The target was the long-chain acyl-CoA thioesterase FadM from Pseudomonadota.

Target sequence: MSSITHHHSIAIEPSDIDFMGHVNNANYLTWVQDAVVAHWQKFAPSEAVAAHLWVALKHEITYRKPAFLEDDVIAEVLLEKVHGARAFYSTVIRRGEEVLAEVQSSWCCIDADTLRPTRLAKDIVARFLGSKD

Starting minibinder sequence: EVFRSVLEDGDDRVEATLDDDGTLRLVANNPDAYGLMWFQAVELVAELMEEADERGDDDTTYDWRLRRTKAGQLVLTITRVRN

Nothing here was measured: every structure and every effect on binding is a computed prediction.

## Mutant 1: W38Y, E50S

Both mutations lay in the binder's helix. Trp38 rested against target Val55 and Ile110 and hydrogen-bonded to the Leu115 backbone, while Glu50 touched target His83 and formed a salt bridge with Arg86. Placed in the starting design, the pair shifted predicted binding favorably, and this mutant became the current lead.

Tyr38 kept the hydrogen bond and leaned on target Leu115 itself, and binder Val42 gained contact with target Val55. Ser50 hydrogen-bonded to target Arg86 and His83, including the His83 backbone. Smaller side chains may have let the helix settle closer, though neither mutation could be credited alone.

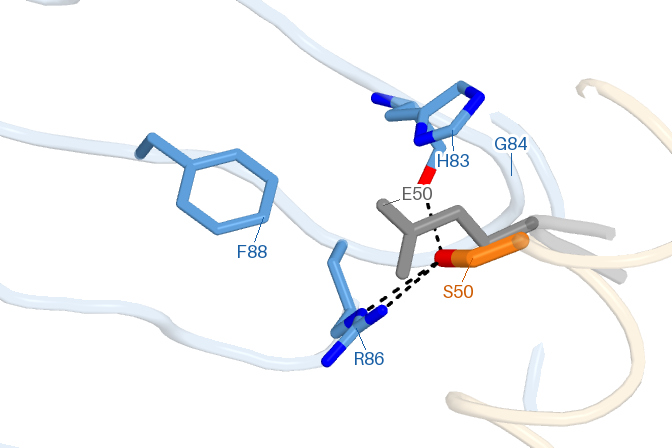
E50S, with the old side chain in gray, the new one in orange, and target His83, Gly84, Arg86 and Phe88 in blue. Here and below, any dashes link polar atoms that lie close in one sampled model; a bond that most other predictions lack is treated as absent in the text.

## Mutant 2: E43D, D57F

Glu43, in the binder's helix, grazed target Leu57, and Asp57, in a binder loop, grazed target Arg119. With E43D and D57F applied, binding was predicted to stay flat, so the current lead was kept.

Asp43 sat more fully against target Leu57, while Phe57 still hardly reached Arg119. Both positions seemed peripheral to the interface.

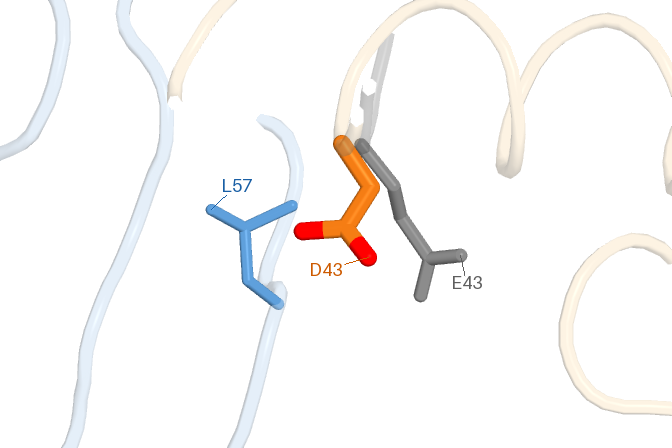
E43D beside target Leu57.

## Mutant 3: V45T

Val45, in the middle of the binder's helix, lay against target Pro117. The call for V45T was that predicted binding went up, and the mutation was carried forward.

Thr45 touched the same proline. Threonine keeps valine's branched shape but replaces a methyl with a hydroxyl, which might suit a partly exposed position. No new contact accounted for the gain.

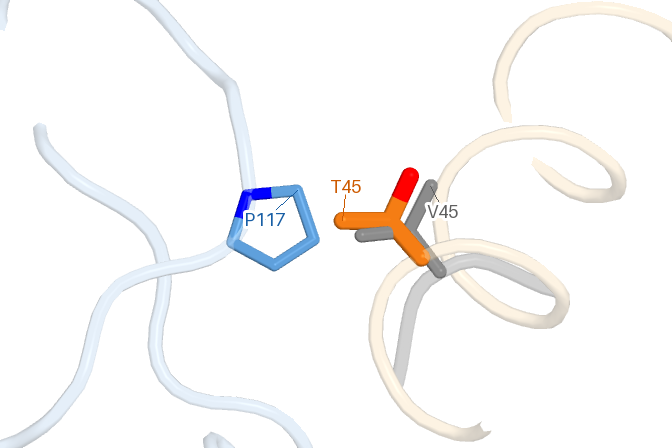
V45T beside target Pro117.

## Mutant 4: F39H

Phe39, in the binder's helix, covered Val55 and Leu57 on a target strand. The modelled effect of F39H on target engagement was neutral, and the current lead stood.

His39 only brushed target Val55 and Ala56. Since the hydrophobic contact weakened without an evident cost, this ring probably contributed little.

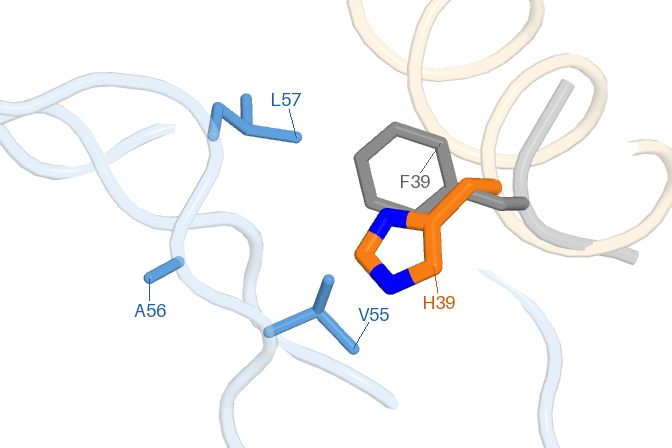
F39H near target Val55, Ala56 and Leu57.

## Mutant 5: D63Q, W64T

On the binder's fourth strand, Asp63 formed a salt bridge with target Arg116, and Trp64 lay across target Arg116 and Pro117. The variant with D63Q and W64T was predicted to bind far worse than the current lead and was dropped.

Gln63 scarcely reached target Arg116, and Thr64 touched Arg116 but not Pro117. Losing the charge pair, the broad ring against the proline, or both could explain the fall.

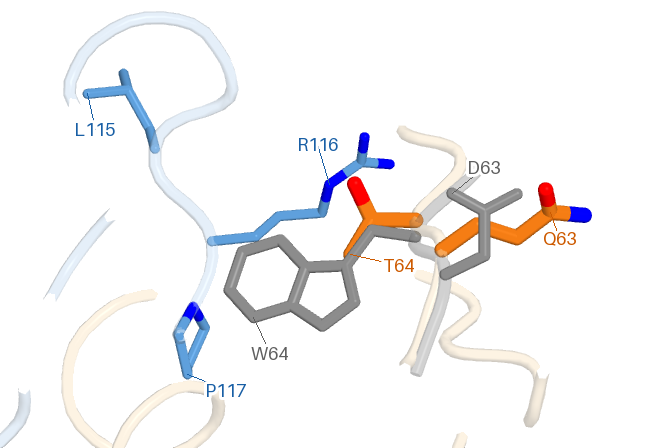
W64T and D63Q with target Leu115, Arg116 and Pro117.

## Mutant 6: Y38R

Binder Tyr38 leaned on target Leu115 and hydrogen-bonded to its backbone. Placed in the current lead, Y38R shifted computed binding unfavorably, so tyrosine stayed.

Arg38 made both of the same contacts, but farther along the helix, binder Ala46 lost its packing against target Arg86, as did Ser50 against target His83. A flexible, charged side chain may have seated the helix less well than the ring.

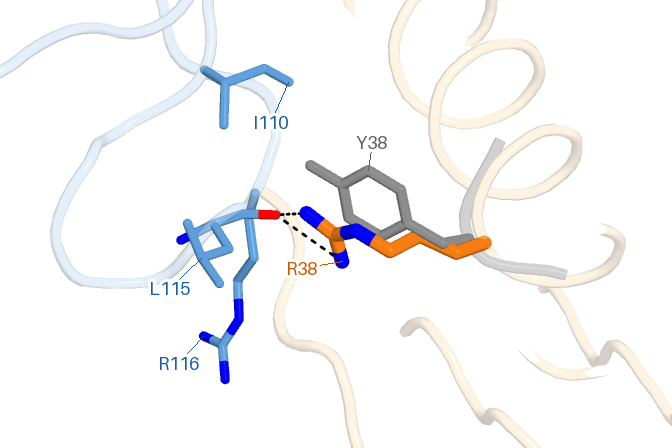
Y38R with target Ile110, Leu115 and Arg116.

## Mutant 7: Y38T, A46T

In the binder's helix, Tyr38 held target Leu115, and Ala46 sat against target Arg86. With Y38T and A46T applied, binding was expected to go down sharply, and neither was kept.

The binder could not be placed reliably on the target, so there were no new contacts to read. Thr38 may have been too short to reach the target backbone, or Thr46 too bulky for alanine's space.

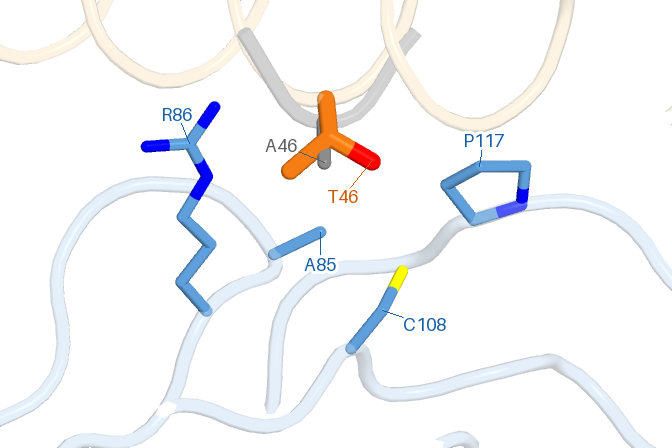
A46T with target Ala85, Arg86, Cys108 and Pro117.

## Mutant 8: S50N, W64I

Binder Ser50 hydrogen-bonded to target His83 and Arg86, and binder Trp64 covered target Arg116 and Pro117. For S50N with W64I, the call was a large drop in predicted binding, leaving the current lead unchanged.

The modelled complex was too uncertain to interpret. Asparagine might have crowded the target near His83, and isoleucine lacks tryptophan's flat face, but their effects could not be separated.

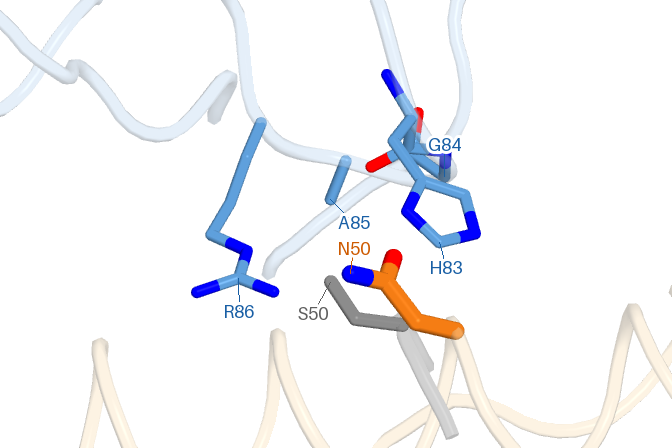
S50N with target His83, Gly84, Ala85 and Arg86.

## Mutant 9: E51R, E54D

Toward the end of the binder's helix, Glu51 had no lasting contact with the target, and Glu54 touched target His83. The effect of E51R and E54D was improved predicted engagement, and both joined the current lead.

Asp54 hydrogen-bonded to target His83, while Arg51 made no persistent target contact. The shorter acid plausibly met the histidine at a better distance. Arg51 might also have eased repulsion within an acidic helix, so the credit remained undivided.

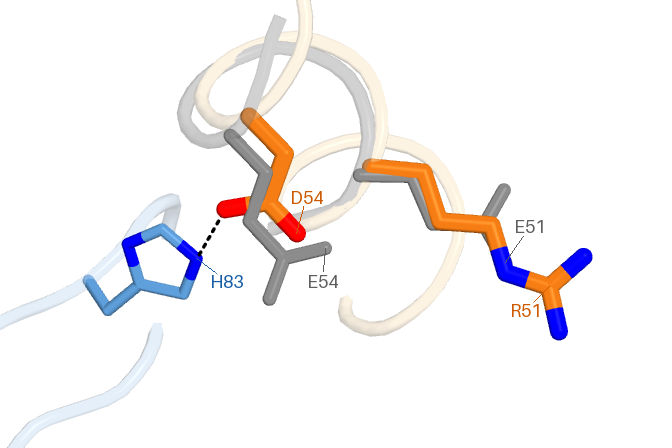
E54D and E51R with target His83.

## Mutant 10: D58Q, W64D

Asp58, in a binder loop, hydrogen-bonded through its backbone to target Arg119, and binder Trp64 rested on target Arg116 and Pro117. The variant with D58Q and W64D bound far worse in the prediction and was set aside.

Gln58 kept the backbone bond. Asp64 touched target Arg116 and formed a salt bridge with it, but left Pro117, and binder Tyr62 lost its backbone hydrogen bond to Arg116. The contacts made W64D the likelier cause, suggesting that a charge pair could not replace the ring's packing.

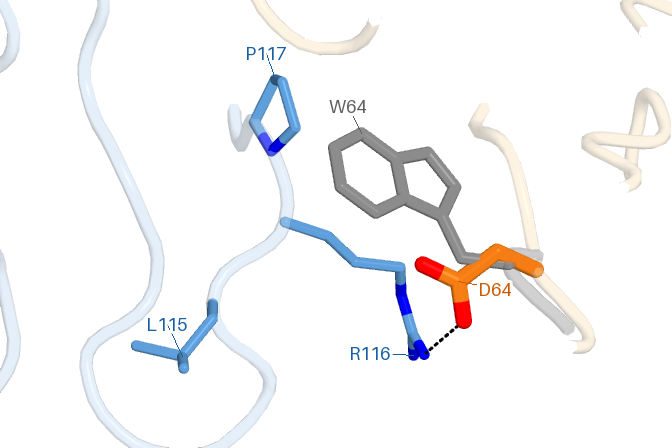
W64D with target Leu115, Arg116 and Pro117.

## Mutant 11: D59P, D63K

Asp59, in the binder's loop, skimmed target Arg119, and Asp63, on the following strand, paired with target Arg116. Introduced into the current lead, D59P and D63K moved predicted binding unfavorably and were discarded.

Pro59 still skimmed target Arg119, while Lys63 lost the salt bridge and hardly met Arg116. The binder's backbone lost hydrogen bonds from Ser50 to target His83 and from Asp58 to target Arg119, though it gained one from Met49 to Arg119. Repulsion between positive charges, or a loop reshaped by proline, could have been responsible.

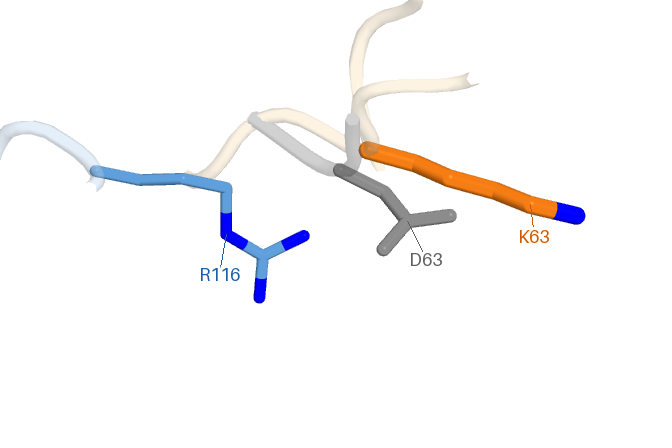
D63K beside target Arg116.

## Mutant 12: D58P

Binder Asp58 held target Arg119 through a backbone hydrogen bond. With D58P applied, computed binding stayed about level, and the current lead retained aspartate.

Pro58 made the same bond. Proline still offers a backbone carbonyl to an arginine, which probably explained the tolerance and fitted the bond's survival with Gln58.

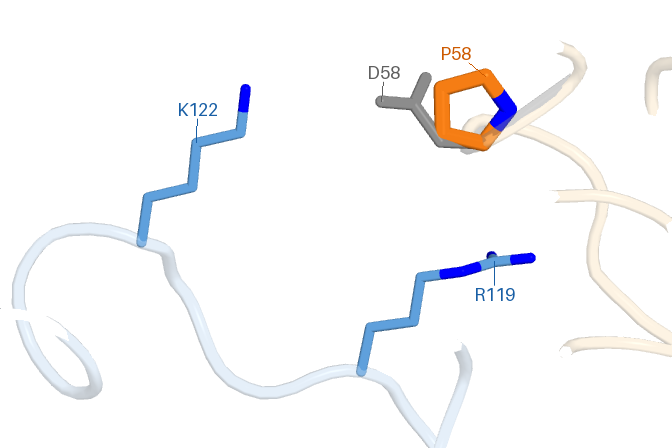
D58P near target Arg119 and Lys122.

## Mutant 13: Y38W, S50E

These mutations restored two starting residues in the binder's helix, where Tyr38 engaged target Leu115 and Ser50 hydrogen-bonded to target His83. The call for the pair was that predicted binding fell steeply, so neither was adopted.

Trp38 kept the bond to the target Leu115 backbone but rested on Val55, which binder Val42 no longer touched. Glu50 formed a salt bridge with target Arg86 and touched and hydrogen-bonded to His83, but the backbone-mediated bonds were gone. As mutant 1 had suggested, the larger pair may have kept the helix from seating closely.

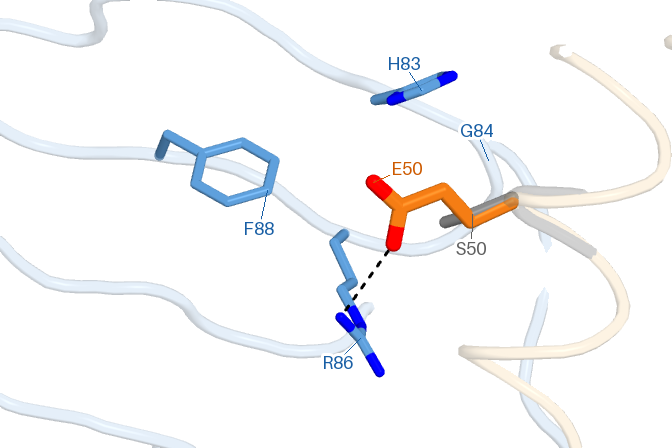
S50E with target His83, Gly84, Arg86 and Phe88.

## Mutant 14: S50E, D54E

Binder Ser50 and Asp54, a helical turn apart, both hydrogen-bonded to target His83. Under S50E and D54E, modelled target engagement was reduced relative to the current lead, which stayed in place.

Glu50 touched target His83 and paired with Arg86, Glu54 made no stable contact, and binder Tyr62 lost its backbone bond to target Arg116. The salt bridge apparently did not repay the loss of hydrogen bonds around the histidine.

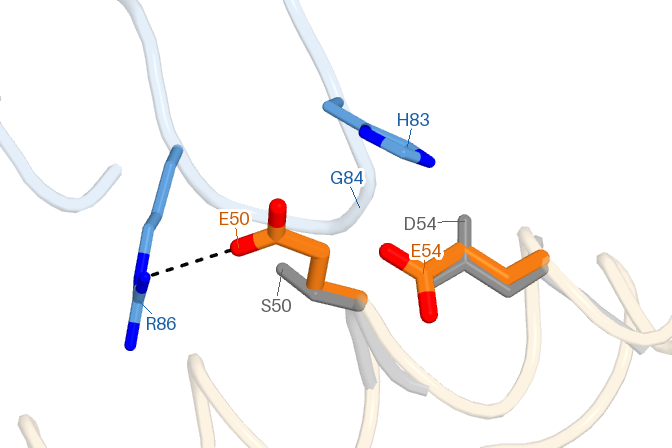
S50E and D54E with target His83, Gly84 and Arg86.

## Mutant 15: E1S

Glu1, at the binder's amino terminus, had no regular contact with the target. The E1S variant was predicted to bind about as well as the current lead and was not carried forward.

Ser1 also stayed clear of the target. Binder Tyr62 lost its backbone bond to target Arg116 for no evident reason, which suggested that this bond alone mattered little.

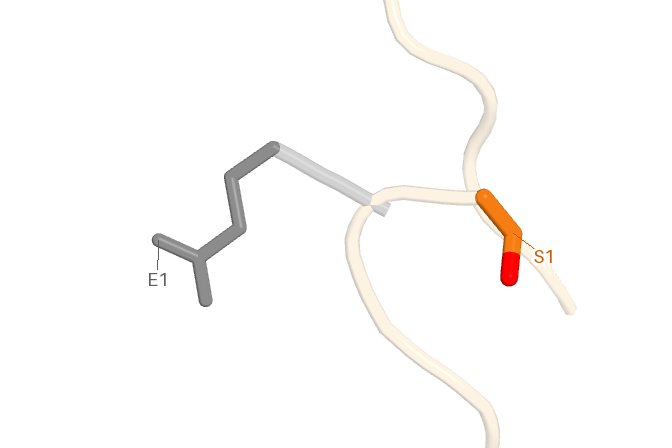
E1S, with the old binder laid onto the new pose and no target residue close enough to draw.

## Mutant 16: S50D

Binder Ser50 hydrogen-bonded to target His83 through its own backbone and also bonded to the histidine's backbone. Placed in the current lead, S50D shifted predicted binding unfavorably, so serine stayed.

Asp50 kept the first bond, touched target His83 and Arg86, and formed a salt bridge with Arg86, but lost the bond to the His83 backbone. This single mutation suggested that a small hydroxyl, able to donate a hydrogen bond, suited the site better than a carboxylate.

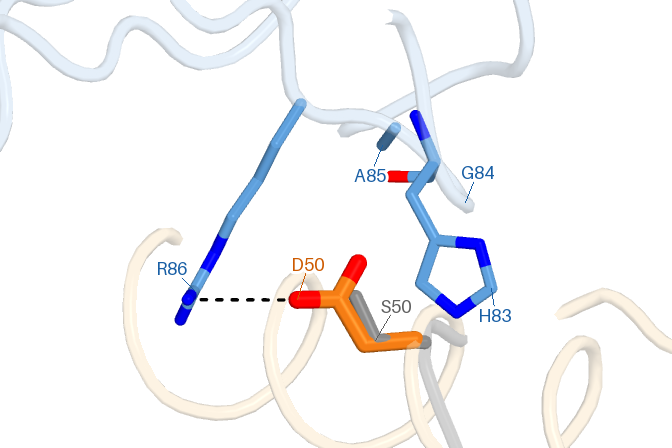
S50D with target His83, Gly84, Ala85 and Arg86.

## The best design

Mutant 9 was the best overall, carrying W38Y, V45T, E50S, E51R and E54D. It was predicted to bind far better than the starting design, and its interface was modelled with confidence.

Final sequence: EVFRSVLEDGDDRVEATLDDDGTLRLVANNPDAYGLMYFQAVELTAELMSRADDRGDDDTTYDWRLRRTKAGQLVLTITRVRN

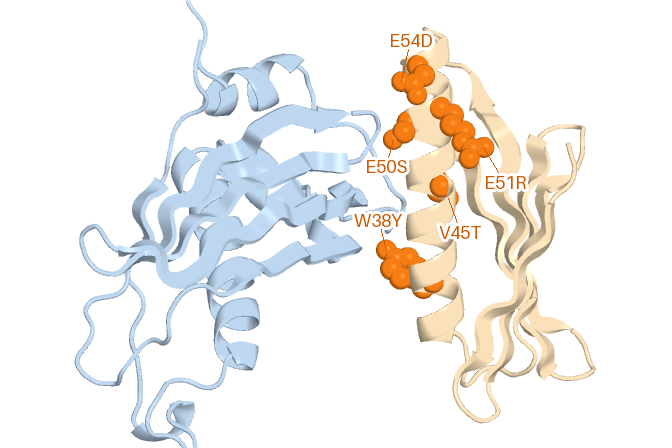
The final complex, with the target in pale blue, the binder in pale orange, and side chains that differ from the start as orange spheres.

## What FadM wants from a binder

The predictions favored a helix and a strand holding the target loop from Leu115 to Arg119. At the center, binder Val42 met target Val55, Cys108, Ile110 and Pro117, and binder Met49 met target Ala85, Pro117, Thr118 and Arg119, though neither hydrophobic residue was varied. On the binder, threonine was preferred to valine at position 45, and tyrosine did best at 38, combining packing with a hydrogen bond to target Leu115.

Around target His83, the predictions favored short polar side chains: binder Ser50 and Asp54, the latter introduced together with Arg51. Binder Ala46 fitted against target Arg86. Binder Glu47, Asp53 and Asp63 paired with target Arg86, Arg119 and Arg116, respectively, and the large ring of binder Trp64 covered target Arg116 and Pro117.

The predictions argued against arginine at binder position 38 and against acids at 50, even though those acids made a salt bridge. Every mutant lacking binder Asp63 or Trp64 also fared worse, far worse in the case of Trp64, although each carried a second mutation. Binder positions 1, 39, 43, 57 and 58 tolerated substitutions but gave no predicted gain.